Side-chain changes in a minibinder against a DUF1798 family protein

The target, a DUF1798 family protein from Evansella: MNSSNERLKIITVKLQKMNKQALKNFEQYALNKTSADFQSEVKPFADEVNELANEWRSLATEFIYQAKPKYIQQTLIDNAHENMQIEAVTCFQGDTKRKRFMERNKSISFLLDGILSTLNEKQY

The starting binder, 66 residues long: SYGFLEEFFDGENLLLAQYLATQAKSVQEAVDLYKTVKRISPEVAEKFKQFLKDNPEFAEVYRRIN

Folding the sequences together gives this model.
Amino acid sequence: MNSSNERLKIITVKLQKMNKQALKNFEQYALNKTSADFQSEVKPFADEVNELANEWRSLATEFIYQAKPKYIQQTLIDNAHENMQIEAVTCFQGDTKRKRFMERNKSISFLLDGILSTLNEKQY
Amino acid sequence: SYGFLEEFFDGENLLLAQYLATQAKSVQEAVDLYKTVKRISPEVAEKFKQFLKDNPEFAEVYRRIN
């Protein structure tokens, strides 16, 4: 296992946890119809997601270039990266619509699962 | 460009505008963000303008949109 692929696995698992936390945030703020404080809650969470997602995108891009998996293309990586950035903020908005949020959250989850599955397959 | 915001602005999106401002790579990019927000929702733009005024890191952006 090369170190880039091991790092990609670690970050992907962290992003799965952030995605679950974003769902919890959404449920809290949608229930209350309130928005979180920008400086103390939104920005720290979004900065952490964005930092991880930026490194993830770079490593995932390198991974698919090397492994050439059949069902994971660059456009899916780019879409997941953008979706994670949007979700990390909109999960704190009391007026974010449930259908749109859930579709984005599930799309992120499916792609991150796909990366991990492909990494585990290529290890051998 | 911030044209993609029209797809995601279906409520009060002040937090998204504020966050995108902190990620802008230039004063001009943040000014362009403001113009896009104003075109979509003048009400959100007024709140966003106050955010820019209240945060010293955006002083030049605030100056340019007034």

The site was largely helical. On the target, F38, V42, K43, A46, D47, V89 and F92 formed a mostly nonpolar patch with a charged rim, and a more polar loop from Q93 to T96 led on to R100 and R104, with I86 nearby. The starting binder laid its second helix across the patch, using L15, L16, Q18, Y19 and T22. Its F51 met target F38, and its F8 sat against I86 and R104. All structures and binding outcomes here were computed, and none was measured.

The first candidate changed Q to M at position 18 and N to G at position 55, and was predicted to bind better. In the binder's second helix, M18 lay against target F38 as the glutamine had, while loop residue 55 gave up a glancing contact with target Q39. A nonpolar methionine plausibly suits an aromatic neighbour better than an amide does, but the two changes were not separated. This became the parent sequence.

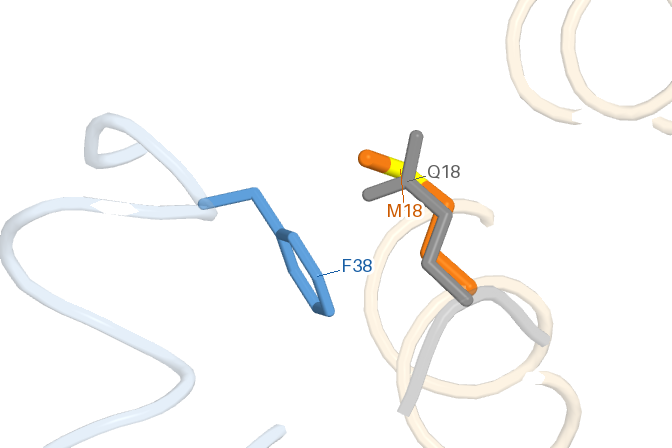
Q to M at position 18 beside target F38, with the old side chain gray, the new one orange and the target's residues blue. Throughout, dashed lines are the polar contacts of just the one model drawn; the text follows the consensus of the predictions, so the two can differ.

With Q to S at position 23, predicted binding was unchanged. This second-helix glutamine had only grazed target D47, and serine made no lasting contact. Elsewhere, binder D10 gained a salt bridge to target K97 and binder Y19 came off target N50, with no net effect. The parent sequence was kept.

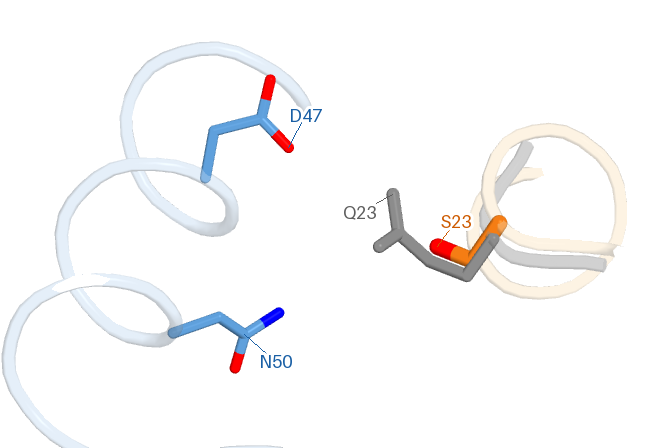
Q to S at position 23, with target D47 and N50.

Changing F to I at position 51 was expected to hurt badly. The phenylalanine, in the binder's fourth helix, had rested on target F38, whereas isoleucine had no stable contact with the target. The shorter, branched side chain may have been unable to reach, or may have sat poorly in its own helix. The change was dropped.

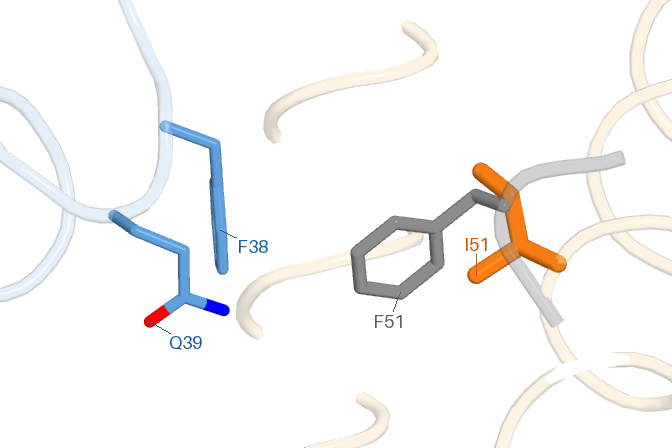
F to I at position 51, with target F38 and Q39.

A candidate with D to N at position 10 and Y to S at position 19 ranked far lower and was set aside. It had no reliably predicted binding arrangement, so only the old contacts can be read. Binder D10 had just brushed target K97 and R100. Binder Y19 had lain among F38, K43, A46, N50 and V89, hydrogen bonding to D47 and N50. Serine keeps a hydroxyl but lacks the ring and the reach, making it the likelier culprit, though it was not tested alone.

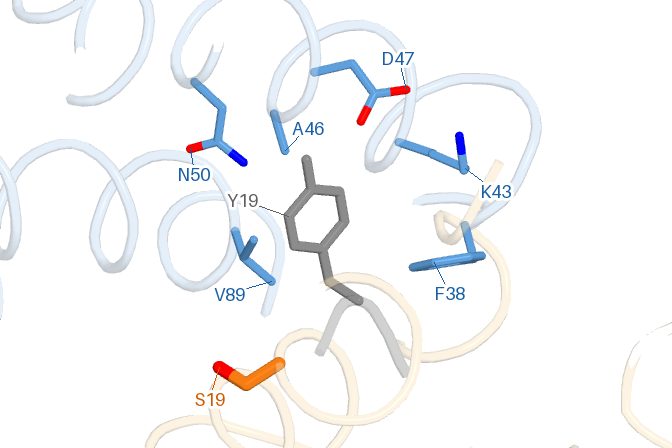
Y to S at position 19, laid onto the parent's pose, with target F38, K43, A46, D47, N50 and V89.

The pairing of F to H at position 8 and L to N at position 16 was predicted to bind more weakly. In the loop after the binder's first helix, H8 kept the phenylalanine's contact with target I86 and formed hydrogen bonds to E82 and R104. In the second helix, N16 still touched target V89, but the leucine's backbone hydrogen bond to Q93 was gone. Both changes put polar groups against nonpolar surface, which may have cost more than the new bonds repaid. Neither was retained.

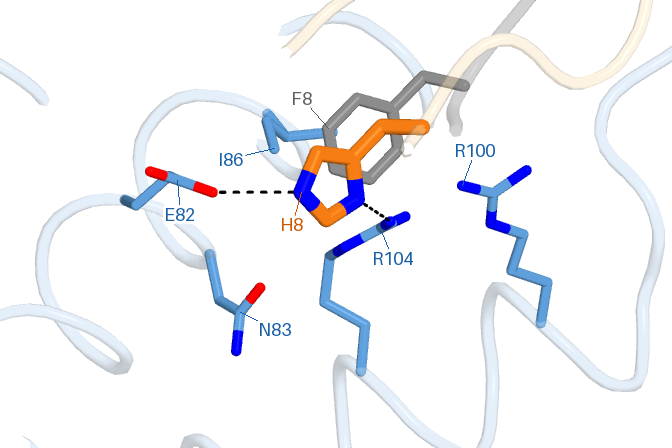
F to H at position 8, with target E82, N83, I86, R100 and R104.

Predicted binding was sharply reduced by M to V at position 18 together with T to V at position 22. Both valines touched target F38, but position 22 lost target K43, binder F51 left F38, and binder Y19 left N50. A new salt bridge from binder E7 to R104 and a hydrogen bond from binder Q23 to D47 did not compensate. Valine is short and a modest helix former, so the pair may have disturbed the fit around F38. The parent sequence stood.

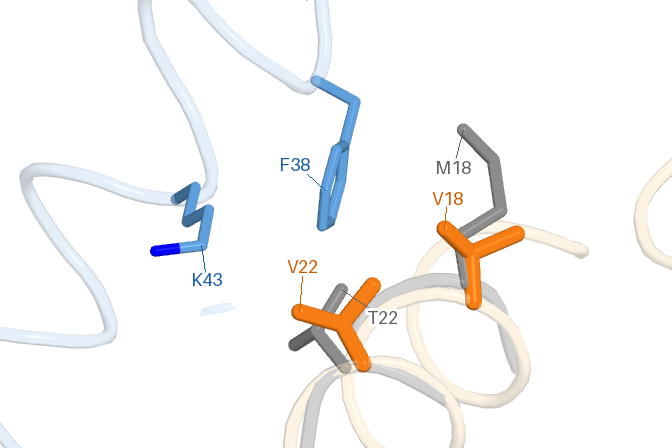
M to V at position 18 and T to V at position 22, with target F38 and K43.

Changing M to W at position 18 and Y to F at position 19 gave a candidate predicted to bind much worse, and it was discarded. No dependable placement on the target emerged. Phenylalanine lacks the hydroxyl that tyrosine can offer to polar partners such as target D47 and N50, and tryptophan might crowd F38 where methionine could flex. Either or both could have been responsible.

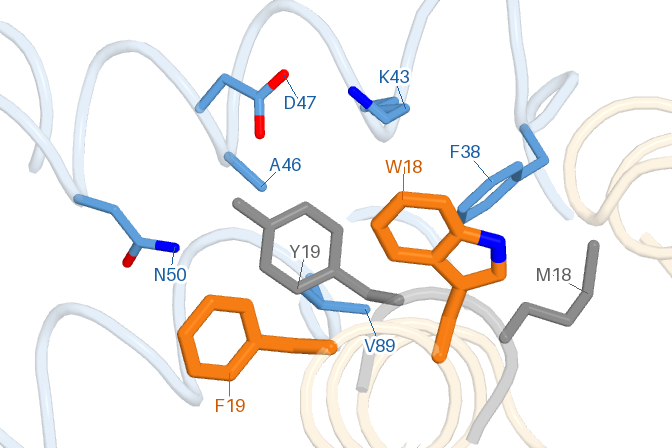
M to W at position 18 and Y to F at position 19, laid onto the parent's pose, with target F38, K43, A46, D47, N50 and V89.

With F to N at position 9, predicted binding was improved. The phenylalanine in this binder loop had made no persistent contact, but asparagine hydrogen bonded to both the side chain and the backbone of target D95. Nearby, binder E12 gained a contact with Q93 and a hydrogen bond to T96, and binder Y19 added one to the backbone of A46. A small amide can both donate and accept hydrogen bonds, which probably suited this polar target loop. The candidate became the new parent sequence.

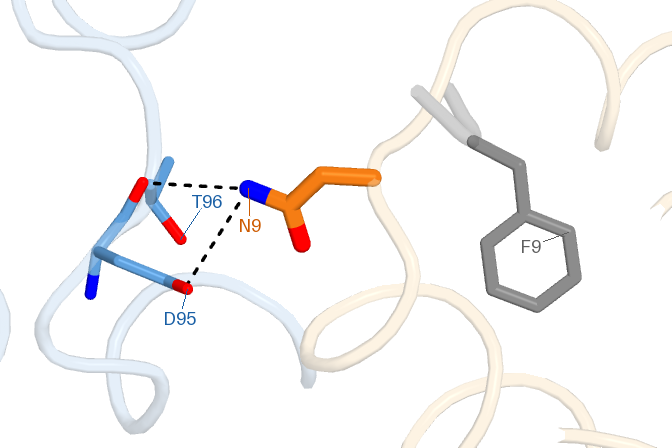
F to N at position 9, with target D95 and T96.

The change of E to Y at position 12 ranked lower and was not kept. Early in the binder's second helix, the glutamate had lain against target T90, Q93 and T96, with a hydrogen bond to T96 and a salt bridge to R100. Tyrosine covered the same surface but made neither polar link, and binder N9 lost its bond to the D95 backbone. Charge and hydrogen bonding apparently mattered more here than bulk.

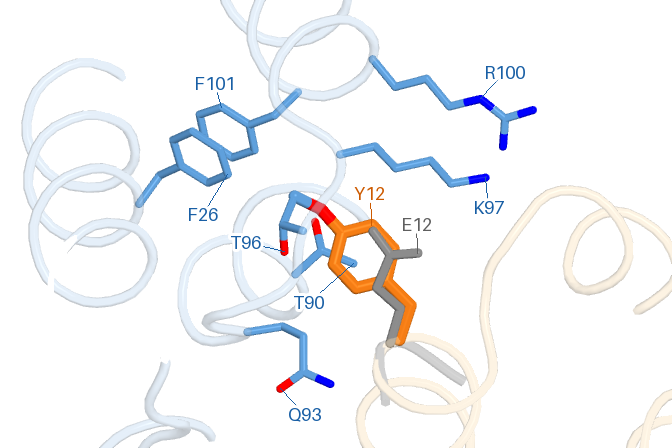
E to Y at position 12, with target F26, T90, Q93, T96, K97, R100 and F101.

For F to M at position 8, predicted binding stayed about level, and the parent sequence remained. Methionine held on to target I86 while giving up the ring's contacts with R100 and R104. This suggests that nonpolar contact with I86 was the useful part, and that a ring was optional.

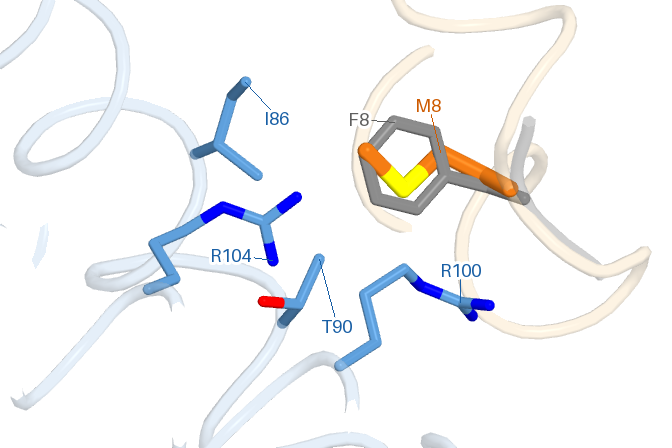
F to M at position 8, with target I86, T90, R100 and R104.

Together, F to Y at position 4 and E to I at position 7 were expected to hurt considerably. In the binder's first helix, Y4 left target I86 and only skimmed E82, while I7 moved onto I86 and lost the backbone hydrogen bond to R100. The binder shifted on the target, taking F8 off I86 and breaking the bonds from N9 to D95. Fresh contacts from binder E12 to the D95 backbone and from L15 to F38 did not make up for this. Either change could have driven the shift, and both were dropped.

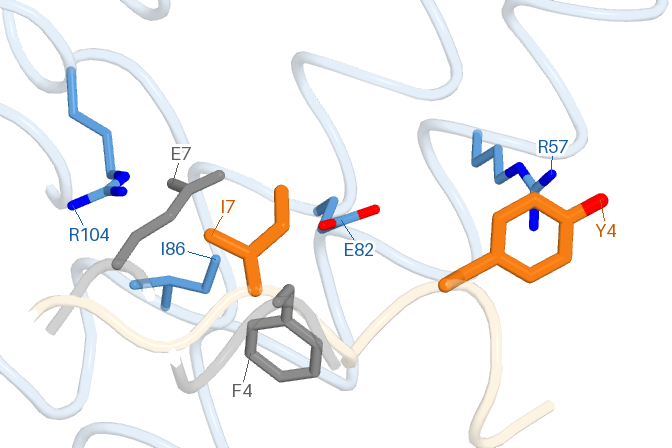
F to Y at position 4 and E to I at position 7, with the old binder laid onto the new pose beside target R57, E82, I86 and R104.

Changing F to W at position 51 left predicted binding much the same. The larger ring rested on target F38 as phenylalanine had, with no evident benefit from its extra surface, so the parent sequence was retained.

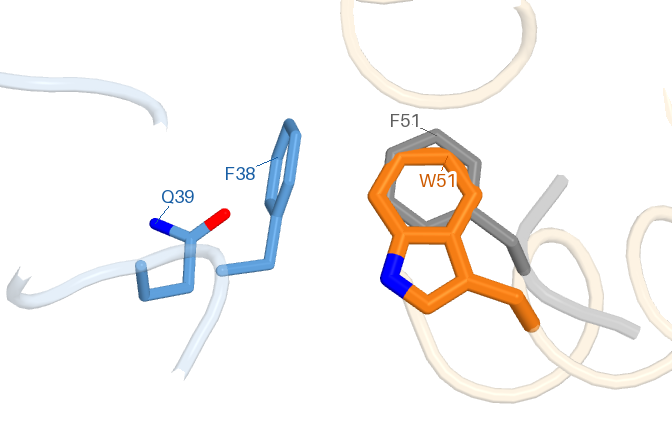
F to W at position 51, with target F38 and Q39.

A candidate with F to R at position 51 ranked alongside the parent sequence and did not replace it. Arginine only brushed target F38, while binder E7 gained a salt bridge to R100. Close aromatic stacking therefore seemed dispensable. The tolerated residues were all longer than isoleucine and unbranched next to the backbone, but isoleucine was tried in an earlier parent, and the contacts do not fully explain its large penalty.

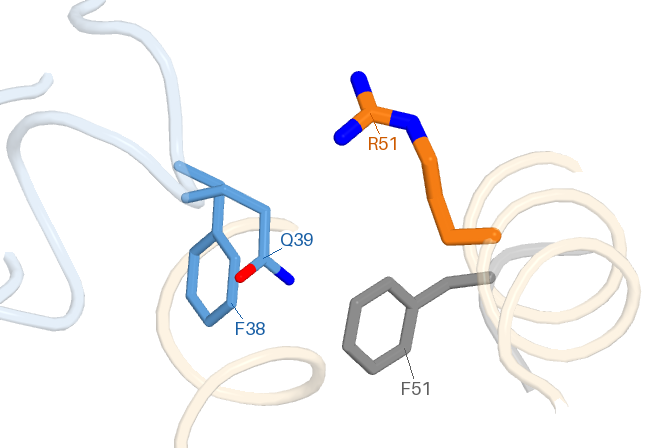
F to R at position 51, with target F38 and Q39.

Combining G to K at position 3 with F to W at position 51 had no appreciable effect on predicted binding. Neither residue at position 3, in the binder's first helix, engaged the target, and W51 again lay on target F38. The parent sequence was kept.

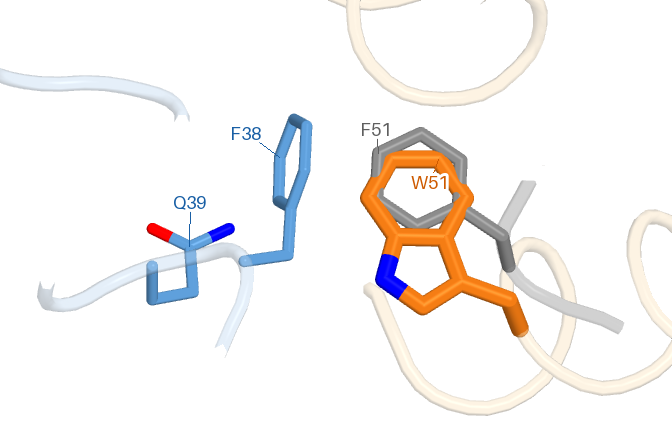
F to W at position 51 in the candidate also carrying K3, with target F38 and Q39.

Predicted binding was unchanged by R to K at position 39. This conservative change in the binder's third helix made no regular target contact before or after. A salt bridge appeared between binder E7 and target R100 without clear benefit, and the change was not adopted.

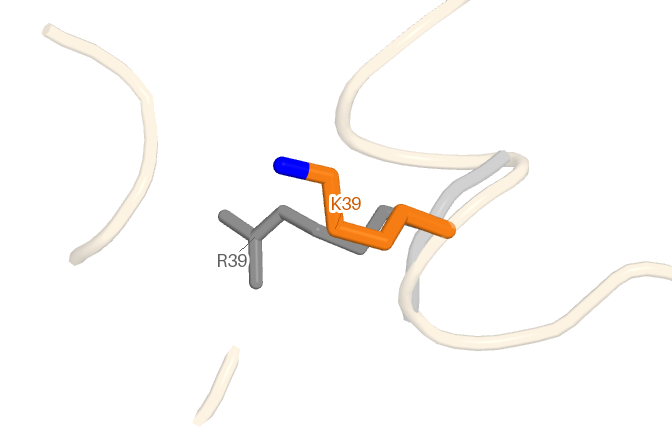
R to K at binder position 39, with no target residue close enough to draw.

With S to N at position 41, the candidate was predicted to bind about as well as the parent sequence, which stayed in place. Neither side chain in this binder loop held any contact with the target.

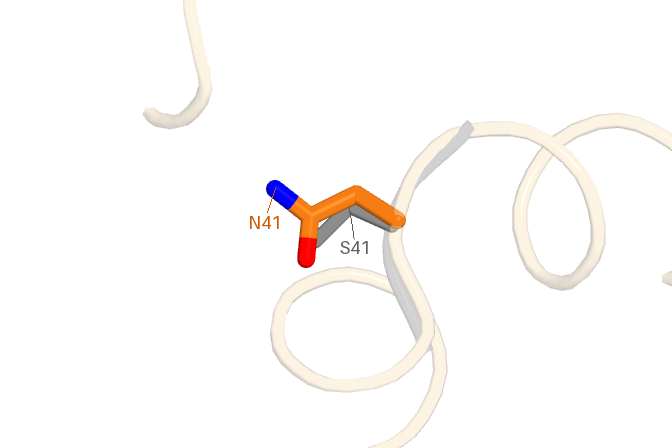
S to N at binder position 41, with no target residue close enough to draw.

The best design overall carried N9, M18 and G55, and was predicted to bind far more tightly than the starting binder, with a confidently modelled interface.

Its sequence: SYGFLEEFNDGENLLLAMYLATQAKSVQEAVDLYKTVKRISPEVAEKFKQFLKDGPEFAEVYRRIN

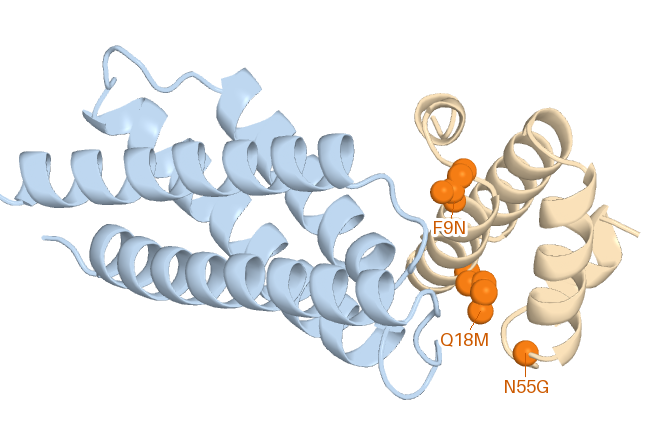
The final complex, with the target pale blue, the binder pale orange and the side chains that differ from the start as orange spheres.

On this target, the predictions favor a helix that covers the patch around F38 and V89, with polar partners for the loop beside it. On the binder, they favor tyrosine at position 19, reaching target D47, flanked by M18 and T22 against F38, with L15 against F92 and L16 against V89. Evidence for these came from paired changes or from contacts alone. Single changes supported asparagine at position 9 for target D95, and glutamate at position 12 for T96 and R100. Position 8 accepted phenylalanine or methionine against I86, and position 51 accepted phenylalanine, tryptophan or arginine near F38.

The predictions argue against isoleucine at 51 and tyrosine at 12. They also disfavor the tested pairs that replaced Y19, put valines at 18 and 22, made 8 and 16 polar, or altered F4 and E7. The changes tried at binder positions 3, 23, 39 and 41 made little predicted difference.